# Mutating a minibinder against a phosphatase domain protein

The target was a tyrosine specific protein phosphatases domain-containing protein from Actinomycetes.

Target sequence: MGRSEWVDTIGWQQMLDEGVATVIDVRTPPEIKRRELDPEATVPREIQRIHLPVEDVDHEPFWQRNAPYPMHPGAYADTMETFGDRVATAITTVRDSWTDGGTVLHCTAGRDRTGLVLGLLLQLPDIPGGPADWAEHERVYASGAYGINEHHRTSPVPHPYESYLPPADFEKELADRLSSYRRFLRQWPGDRVAELLDRHGL

Starting binder sequence: MTVEEKLKQVFFLIMKIYKIGSDDDDDDEQEKKIERLERKLEEAKRLFDEVVEERDDDDDDEININRAALAIKRADDYIRALKNR

Co-folded model of the target and the binder:
């Protein structure tokens, strides 16, 4: 899901009615702002909100290595090398929140930080229903990519680095992203993800 | 710096412009903030001009060069919008 400030009061109530108990925000602190065009919203008290930034906004060497590409799966290996402890915390927090009900995980775009955390979580052998296959990973990642591309088409405020891509160009870009995402996930089989969690006492 | 390194530095400077520009401030802090943003934009434009002049004929990086040109234009528009608040 993209940034939660896009959700109005009706949308928040729909999330609660569908059984959402927890919303986990993995954005950096400066990204957590209401913008002028964001709808007014009343968030139900029953929904727990947790902020777990997976990136350190002040880590300039990381941003110099990866601008603009932290927004592409090609950067995920470096994200794990640099912020693996933060990613591990986000993974376990999502999983542990399932005892309370449904969970929504989001960043700003709903594609990259969400895809990284959720992708690794779904590699774990002991998740409900067993680890995801590639078709499930592809569908989940692509859903985020389609969502942000539609936002680029309709938003009155342009993104700094990305523009709306018409369908043919979008499918070419998505194929490149999915190829890199699959390559990244192949480096993170479920036992490696489990080892990451154990190493951080999770 | 190589052409690739200059292009990454252009994007890094644009990232800094939006990070600095998104901070809340009062009127006195805004003039200093605008000056910092304009200096970063000027440096990004200078590096981008070098990238355009130094790139290979085949230019395998054309997509990212086009993205950088657009990012510079958008950052310029963004800074102008901040000045007019």
């Amino acid at each position: 899901m993209g940034r939660s400030e896009w959700v109005d009061t009706i949308g928040w109530q729909q999330m609660l009615d569908e059984g959402v108990a927890t919303v986990i925000d993995v954005r950096t602190p400066p990204e957590i702002k209401r913008r002028e065009l964001d709808p007014e919203a009343t968030v139900p008290r029953e929904i727990q909100r947790i902020h777990l930034p997976v990136e350190d906004v002040d880590h300039e060497p990381f941003w110099q290595r990866n601008a603009p590409y932290p927004m592409h799966p090609g950067a995920y290996a470096d994200t794990m090398e640099t912020f693996g402890d933060r990613v591990a915390t986000a993974i376990t927090t999502v999983r542990d929140s399932w005892t309370d009900g449904g969970t929504v995980l989001h960043c700003t775009a709903g594609r990259d930080r969400t895809g990284l955390v959720l992708g690794l979580l779904l590699q774990l052998p002991d998740i409900p229903g067993g680890p995801a296959d590639w078709a499930e990973h592809e569908r989940v990642y692509a859903s985020g990519a389609y969502g942000i591309n539609e936002h680029h088409r309709t938003s009155p405020v342009p993104h700094p680095y990305e523009s709306y891509l018409p369908p043919a160009d979008f499918e070419k870009e998505l194929a490149d992203r999915l190829s890199s995402y699959r390559r990244f996930l192949r480096q993170w089989p479920g036992d490696r993800v489990a080892e990451l969690l154990d190493r951080h006492g999770l | 710096m190589t052409v690739e390194e200059k292009l990454k530095q252009v994007f890094f400077l644009i990232m800094k412009i939006y990070k600095i520009g998104s901070d809340d401030d009062d009127d006195d802090e805004q003039e200093k903030k605008i000056e910092r943003l304009e200096r970063k934009l000027e440096e990004a434009k200078r590096l981008f001009d070098e990238v355009v002049e130094e790139r290979d004929d085949d230019d395998d990086d054309e997509i990212n060069i086009n993205r950088a040109a657009l990012a510079i234009k958008r950052a310029d528009d963004y800074i102008r919008a901040l000045k007019n608040r």

Every structure and binding effect described here was computed, and none was measured.

## R74E

The first candidate, R74E in the binder's third helix, ranked lower than the start. The arginine had rested against target P158 and hydrogen-bonded to S163 and the backbone of H159 and E162. With glutamate, the binder could not be placed reliably, perhaps because an acid suited this E162-bearing loop poorly. The start remained the parent sequence.

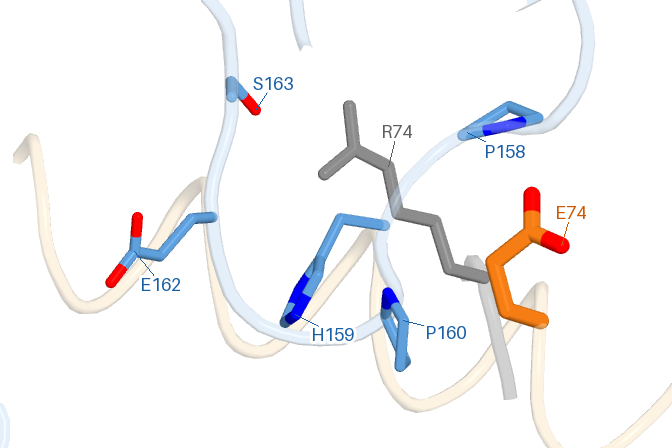
R74E beside target P158, H159, E162 and S163, with the old side chain gray, the new one orange and target residues blue. Only one of the repeated predictions is pictured each time, with dashes for its possible hydrogen bonds; the text counts only contacts that most of the models share.

## M15W

M15W, in the first helix, was predicted to stabilize the complex and was kept. Methionine had touched target W63, A67 and Y161. Tryptophan stayed against W63 and made a backbone-mediated hydrogen bond with Y161, so its broad ring may have fitted well between these aromatics.

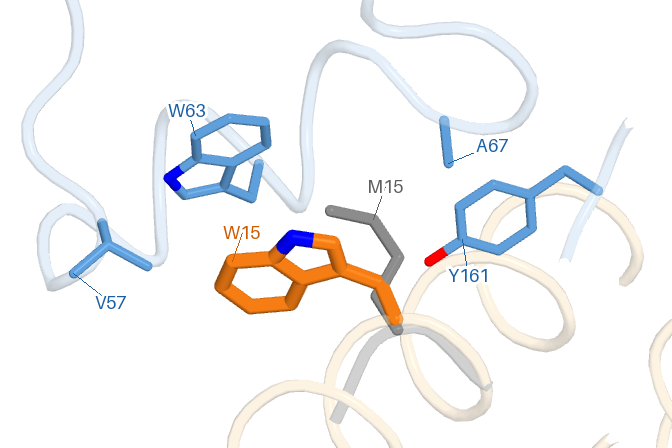
M15W among target V57, W63, A67 and Y161.

## F12Y and R74Y

With F12Y and R74Y, the modelled interface improved, and both entered the parent sequence. Binder Y12 preserved the ring's contacts with target W63 and Q64 and added a hydrogen bond to E60. Binder Y74 gave up arginine's hydrogen bonds but still leaned on target P158. Either mutation could have supplied the gain.

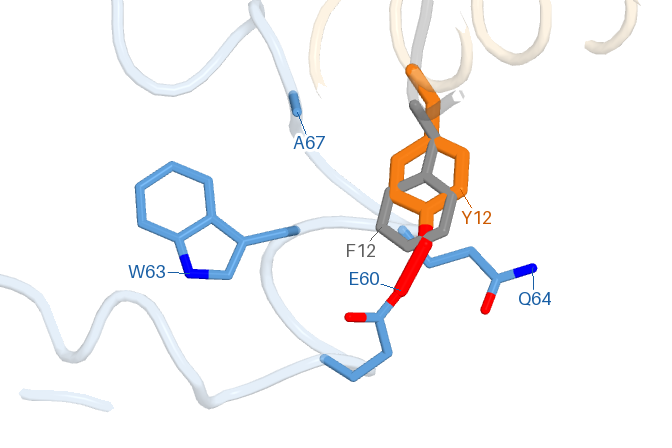
F12Y near target E60, W63, Q64 and A67.

## K8H, Y18F, S22R and A71K

The candidate combining K8H, Y18F, S22R and A71K ranked far lower and was dropped. Binder K8, Y18 and A71 had touched target Y69, P160 and Y161, respectively, while S22 had no regular partner. No dependable binding arrangement emerged. Lysine may have crowded the space alanine had occupied, though any of the mutations could have contributed.

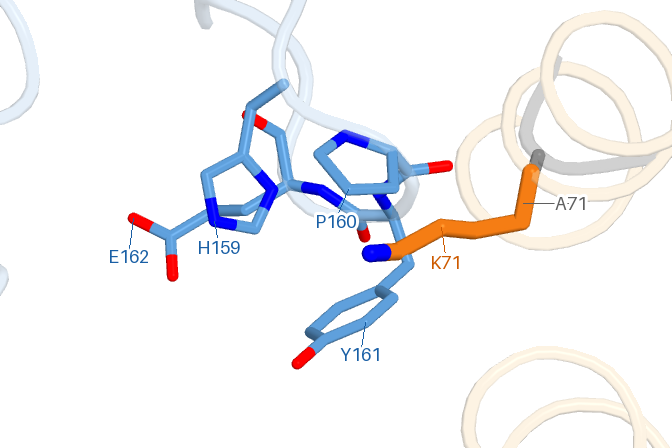
A71K laid onto the earlier design's pose, beside target H159, P160, Y161 and E162.

## F11M, K40L, V52M and N64K

Together, F11M, K40L, V52M and N64K were computed to be unfavorable, so the parent sequence stood. Binder M11 met target P68 and Y161 as phenylalanine had, and the second-helix positions 40 and 52 stayed out of contact. Binder position 64 lost a faint touch on target Y69, while K8, I63 and R67 lost contacts with target Y69, L165 and E162. No single cause stood out.

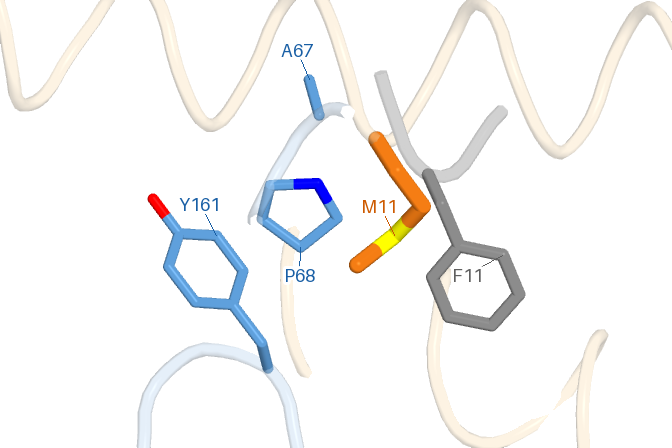
F11M beside target A67, P68 and Y161.

## Y18N and Y78L

The modelled interface deteriorated with Y18N and Y78L, and the pair was set aside. Binder position 18 exchanged ring packing against target P160 for a hydrogen bond to Y161, which in turn lost contact with binder F11 and W15. Neither residue at binder position 78 engaged the target consistently, leaving its role unclear.

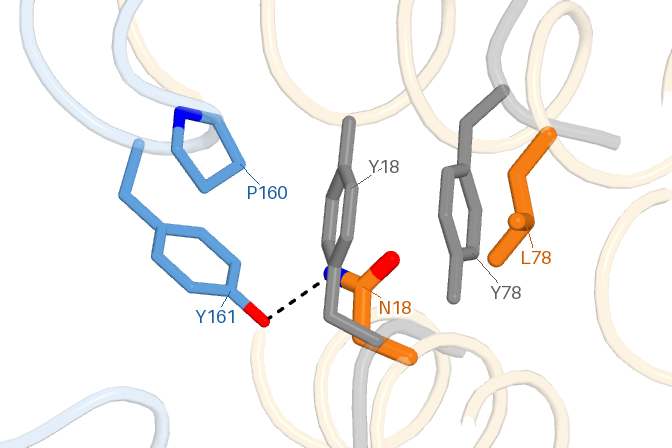
Y18N and Y78L, shown with target P160 and Y161.

## K8I and W15Y

K8I with W15Y was predicted to be very harmful and went no further. Binder K8 had lain against target Y69, and W15 against target W63, A67 and Y161. The candidate's placement was too uncertain to assign new contacts. Keeping an aromatic ring at position 15 was apparently not enough in this combination.

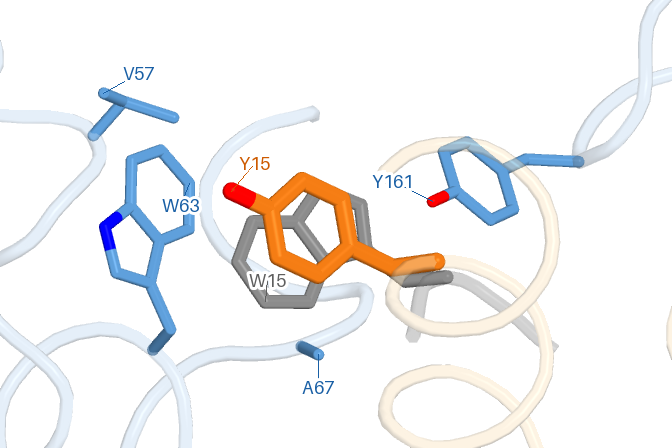
W15Y among target V57, W63, A67 and Y161.

## F11I and Y12T

F11I and Y12T ranked far below the parent sequence and were discarded. Binder F11 had covered target P68 and Y161, while Y12 had reached target E60, W63 and Q64. No convincing complex formed in the model, plausibly because short, beta-branched side chains reach less far and suit a helix less well.

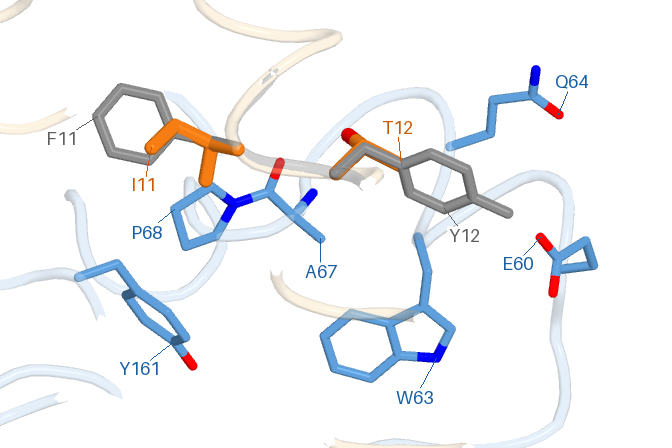
F11I and Y12T laid onto the earlier design's pose, near target E60, W63, Q64, P68 and Y161.

## Y18N and L70H

Pairing Y18N with L70H was computed to be favorable, giving a new parent sequence. Binder N18 again hydrogen-bonded to target Y161. In the third helix, L70 had only grazed target S163, whereas histidine nestled against Y161, E162 and S163 and hydrogen-bonded to the H159 backbone. Since Y18N had ranked lower alongside Y78L, histidine seemed the likelier contributor, although neither mutation was tried alone.

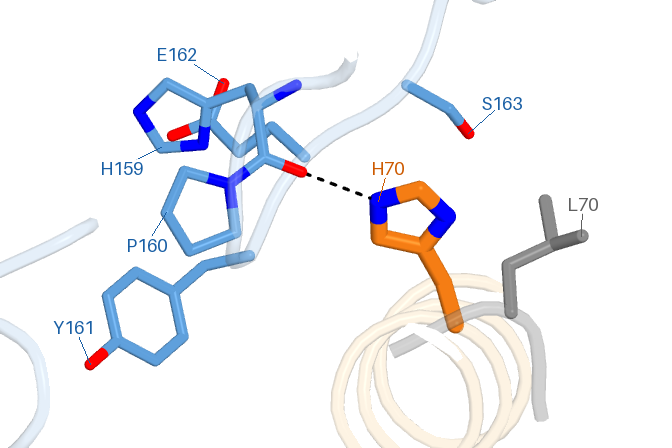
L70H along target H159, P160, Y161, E162 and S163.

## K8R

K8R was predicted to be harmless, ranking about level with the parent sequence, and was not adopted. Lysine had just brushed target R65. Arginine lay along target Q64 and R65 and hydrogen-bonded to the backbone of R65 and A67. Those added contacts brought no clear advantage.

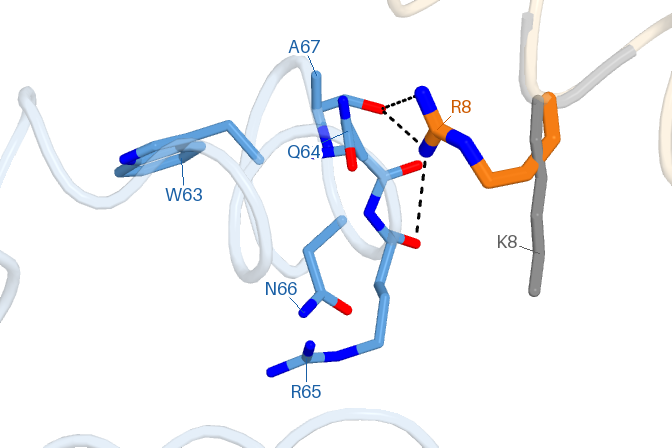
K8R near target Q64, R65 and A67.

## K16R and A71L

K16R and A71L were predicted to destabilize the complex greatly, and neither was retained. Binder K16 had formed a salt bridge with target E60, and A71 had sat against target Y161. The candidate found no reliable placement. Arginine preserved the positive charge, which made leucine's bulk a reasonable suspect.

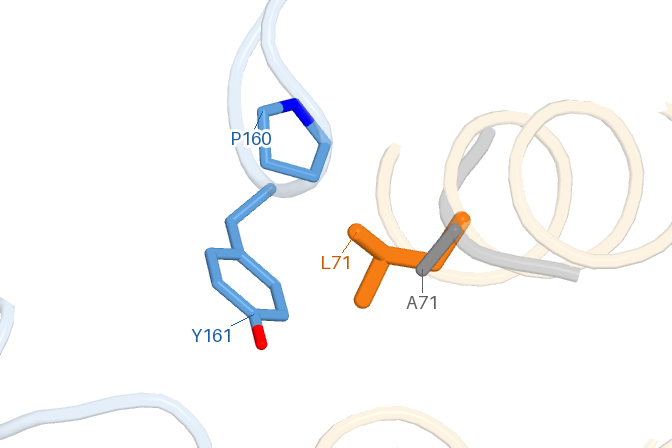
A71L beside target P160 and Y161.

## Y12W and A71L

With Y12W and A71L, the modelled interface deteriorated sharply, and the parent sequence stayed. The new contacts could not be resolved. Tryptophan lacked the hydroxyl with which binder Y12 could bond to target E60. Still, every large residue tried at binder position 71 had accompanied a steep fall, suggesting little room beside target Y161.

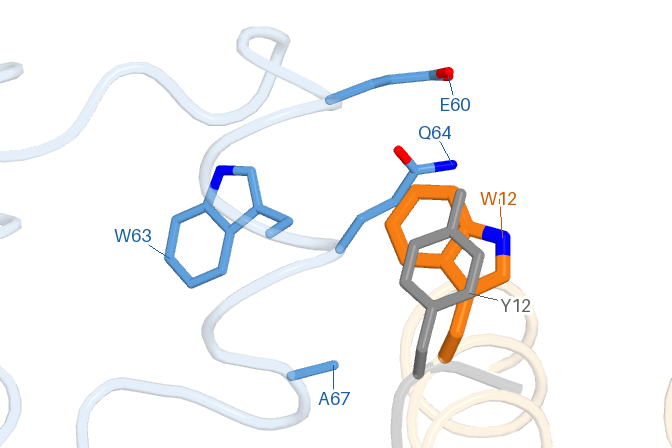
Y12W near target E60, W63, Q64 and A67.

## Q9E and Y74A

The candidate carrying Q9E and Y74A ranked lower and was left behind. Binder Y74 had spanned target P158, H159 and P160, but alanine reached only P160. Binder position 9 also lost its marginal contact with target Q64. Reduced coverage of the proline-rich loop was a plausible, unproven cause.

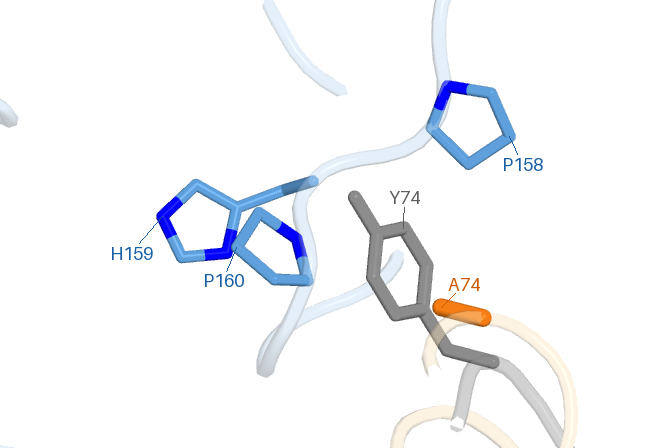
Y74A beside target P158, H159 and P160.

## Q30K and E62H

Q30K and E62H were predicted to be helpful and were carried forward. Binder position 30, in the second helix, had no lasting target contact before or after. Unlike the glutamate it replaced, binder H62 touched and hydrogen-bonded to target D169, which binder I63 now reached too. Removing a negative charge near that aspartate may have helped.

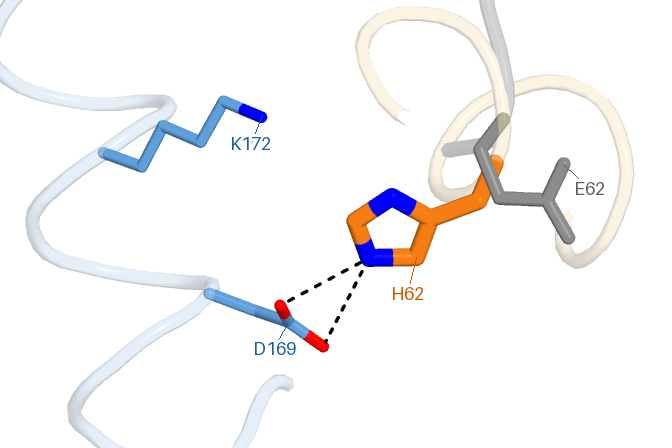
E62H near target D169 and K172.

## K8L, F11M, W15M and A71S

The combination of K8L, F11M, W15M and A71S ranked higher and became the parent sequence. Binder L8 settled against target R65 and A67, where lysine had only skimmed R65. Binder M11 kept target P68 and added A67 and Y161, while M15 kept target W63 and P68 but lost A67. Binder S71, still small, traded alanine's contact with target Y161 for a hydrogen bond to the P160 backbone.

The gain came even though binder K19 lost its salt bridges to target D58 and E60. F11M had appeared in a lower-ranked candidate, and W15M reversed an earlier gain, so their value may have depended on their neighbors.

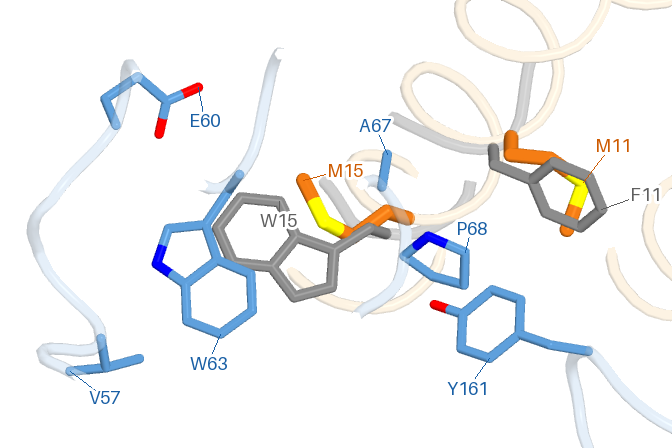
W15M and F11M among target W63, A67, P68 and Y161.

## N18T and I63V

N18T with I63V was computed to be unfavorable and was not kept. Threonine preserved the hydrogen bond to target Y161. Binder I63 had contacted target L165, D169 and E173, but the shorter valine scarcely reached E173, and binder H62 lost its bond to target D169. The contacts thus pointed toward I63V as the costlier mutation.

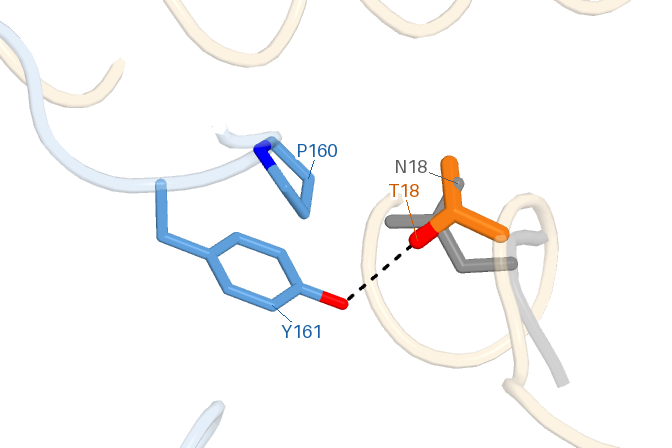
N18T beside target P160 and Y161.

## V3I and V10I

V3I and V10I left the ranking essentially unchanged, and the parent sequence was retained. Neither first-helix position held a persistent target contact as valine or isoleucine, consistent with conservative changes outside the interface.

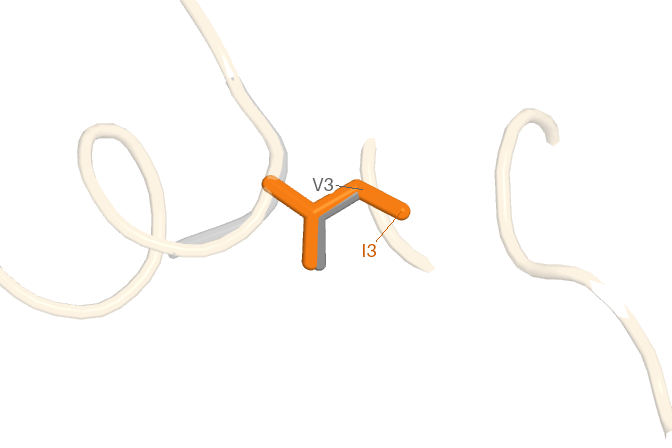
V3I, with no target residue close enough to be drawn.

## What the predictions favored

The best design came from the K8L, F11M, W15M and A71S candidate, which also carried F12Y, Y18N, Q30K, E62H, L70H and R74Y. It ranked far higher than the start, with a confidently predicted interface.

Final binder sequence: MTVEEKLLQVMYLIMKINKIGSDDDDDDEKEKKIERLERKLEEAKRLFDEVVEERDDDDDDHININRAAHSIKYADDYIRALKNR

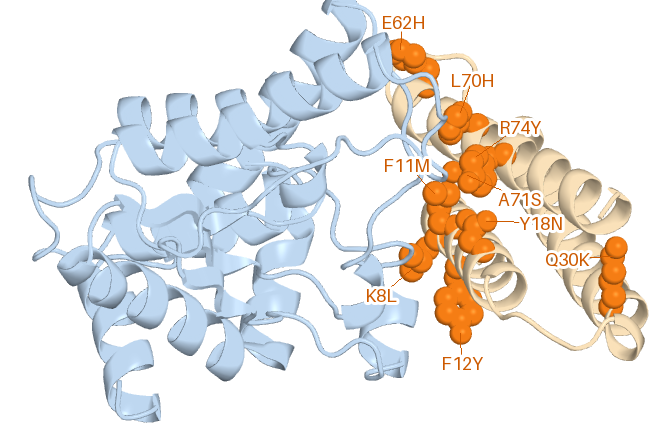
The whole final complex, with the target pale blue, the binder pale orange and side chains that differ from the start as orange spheres.

On the binder's first helix, the predictions favored nonpolar L8, M11, I14 and M15 over the target surface formed by W63, R65, A67, P68 and Y161. Polar groups complemented them: binder Y12 and K16 paired with target E60, and binder N18 with target Y161.

On the third helix, they favored a hydrogen-bonding histidine at 70, a small residue at 71 and a large one such as tyrosine at 74, all facing the target's P158 to S163 loop. Binder H62, a full-length I63 and positively charged R67 met the acidic patch around target D169 and E173.

The predictions argued against glutamate at binder position 74. Less directly, because those mutations came in groups, they disfavored bulk at 71, short branched residues at 11 and 12, and trimming the side chains at 63 or 74.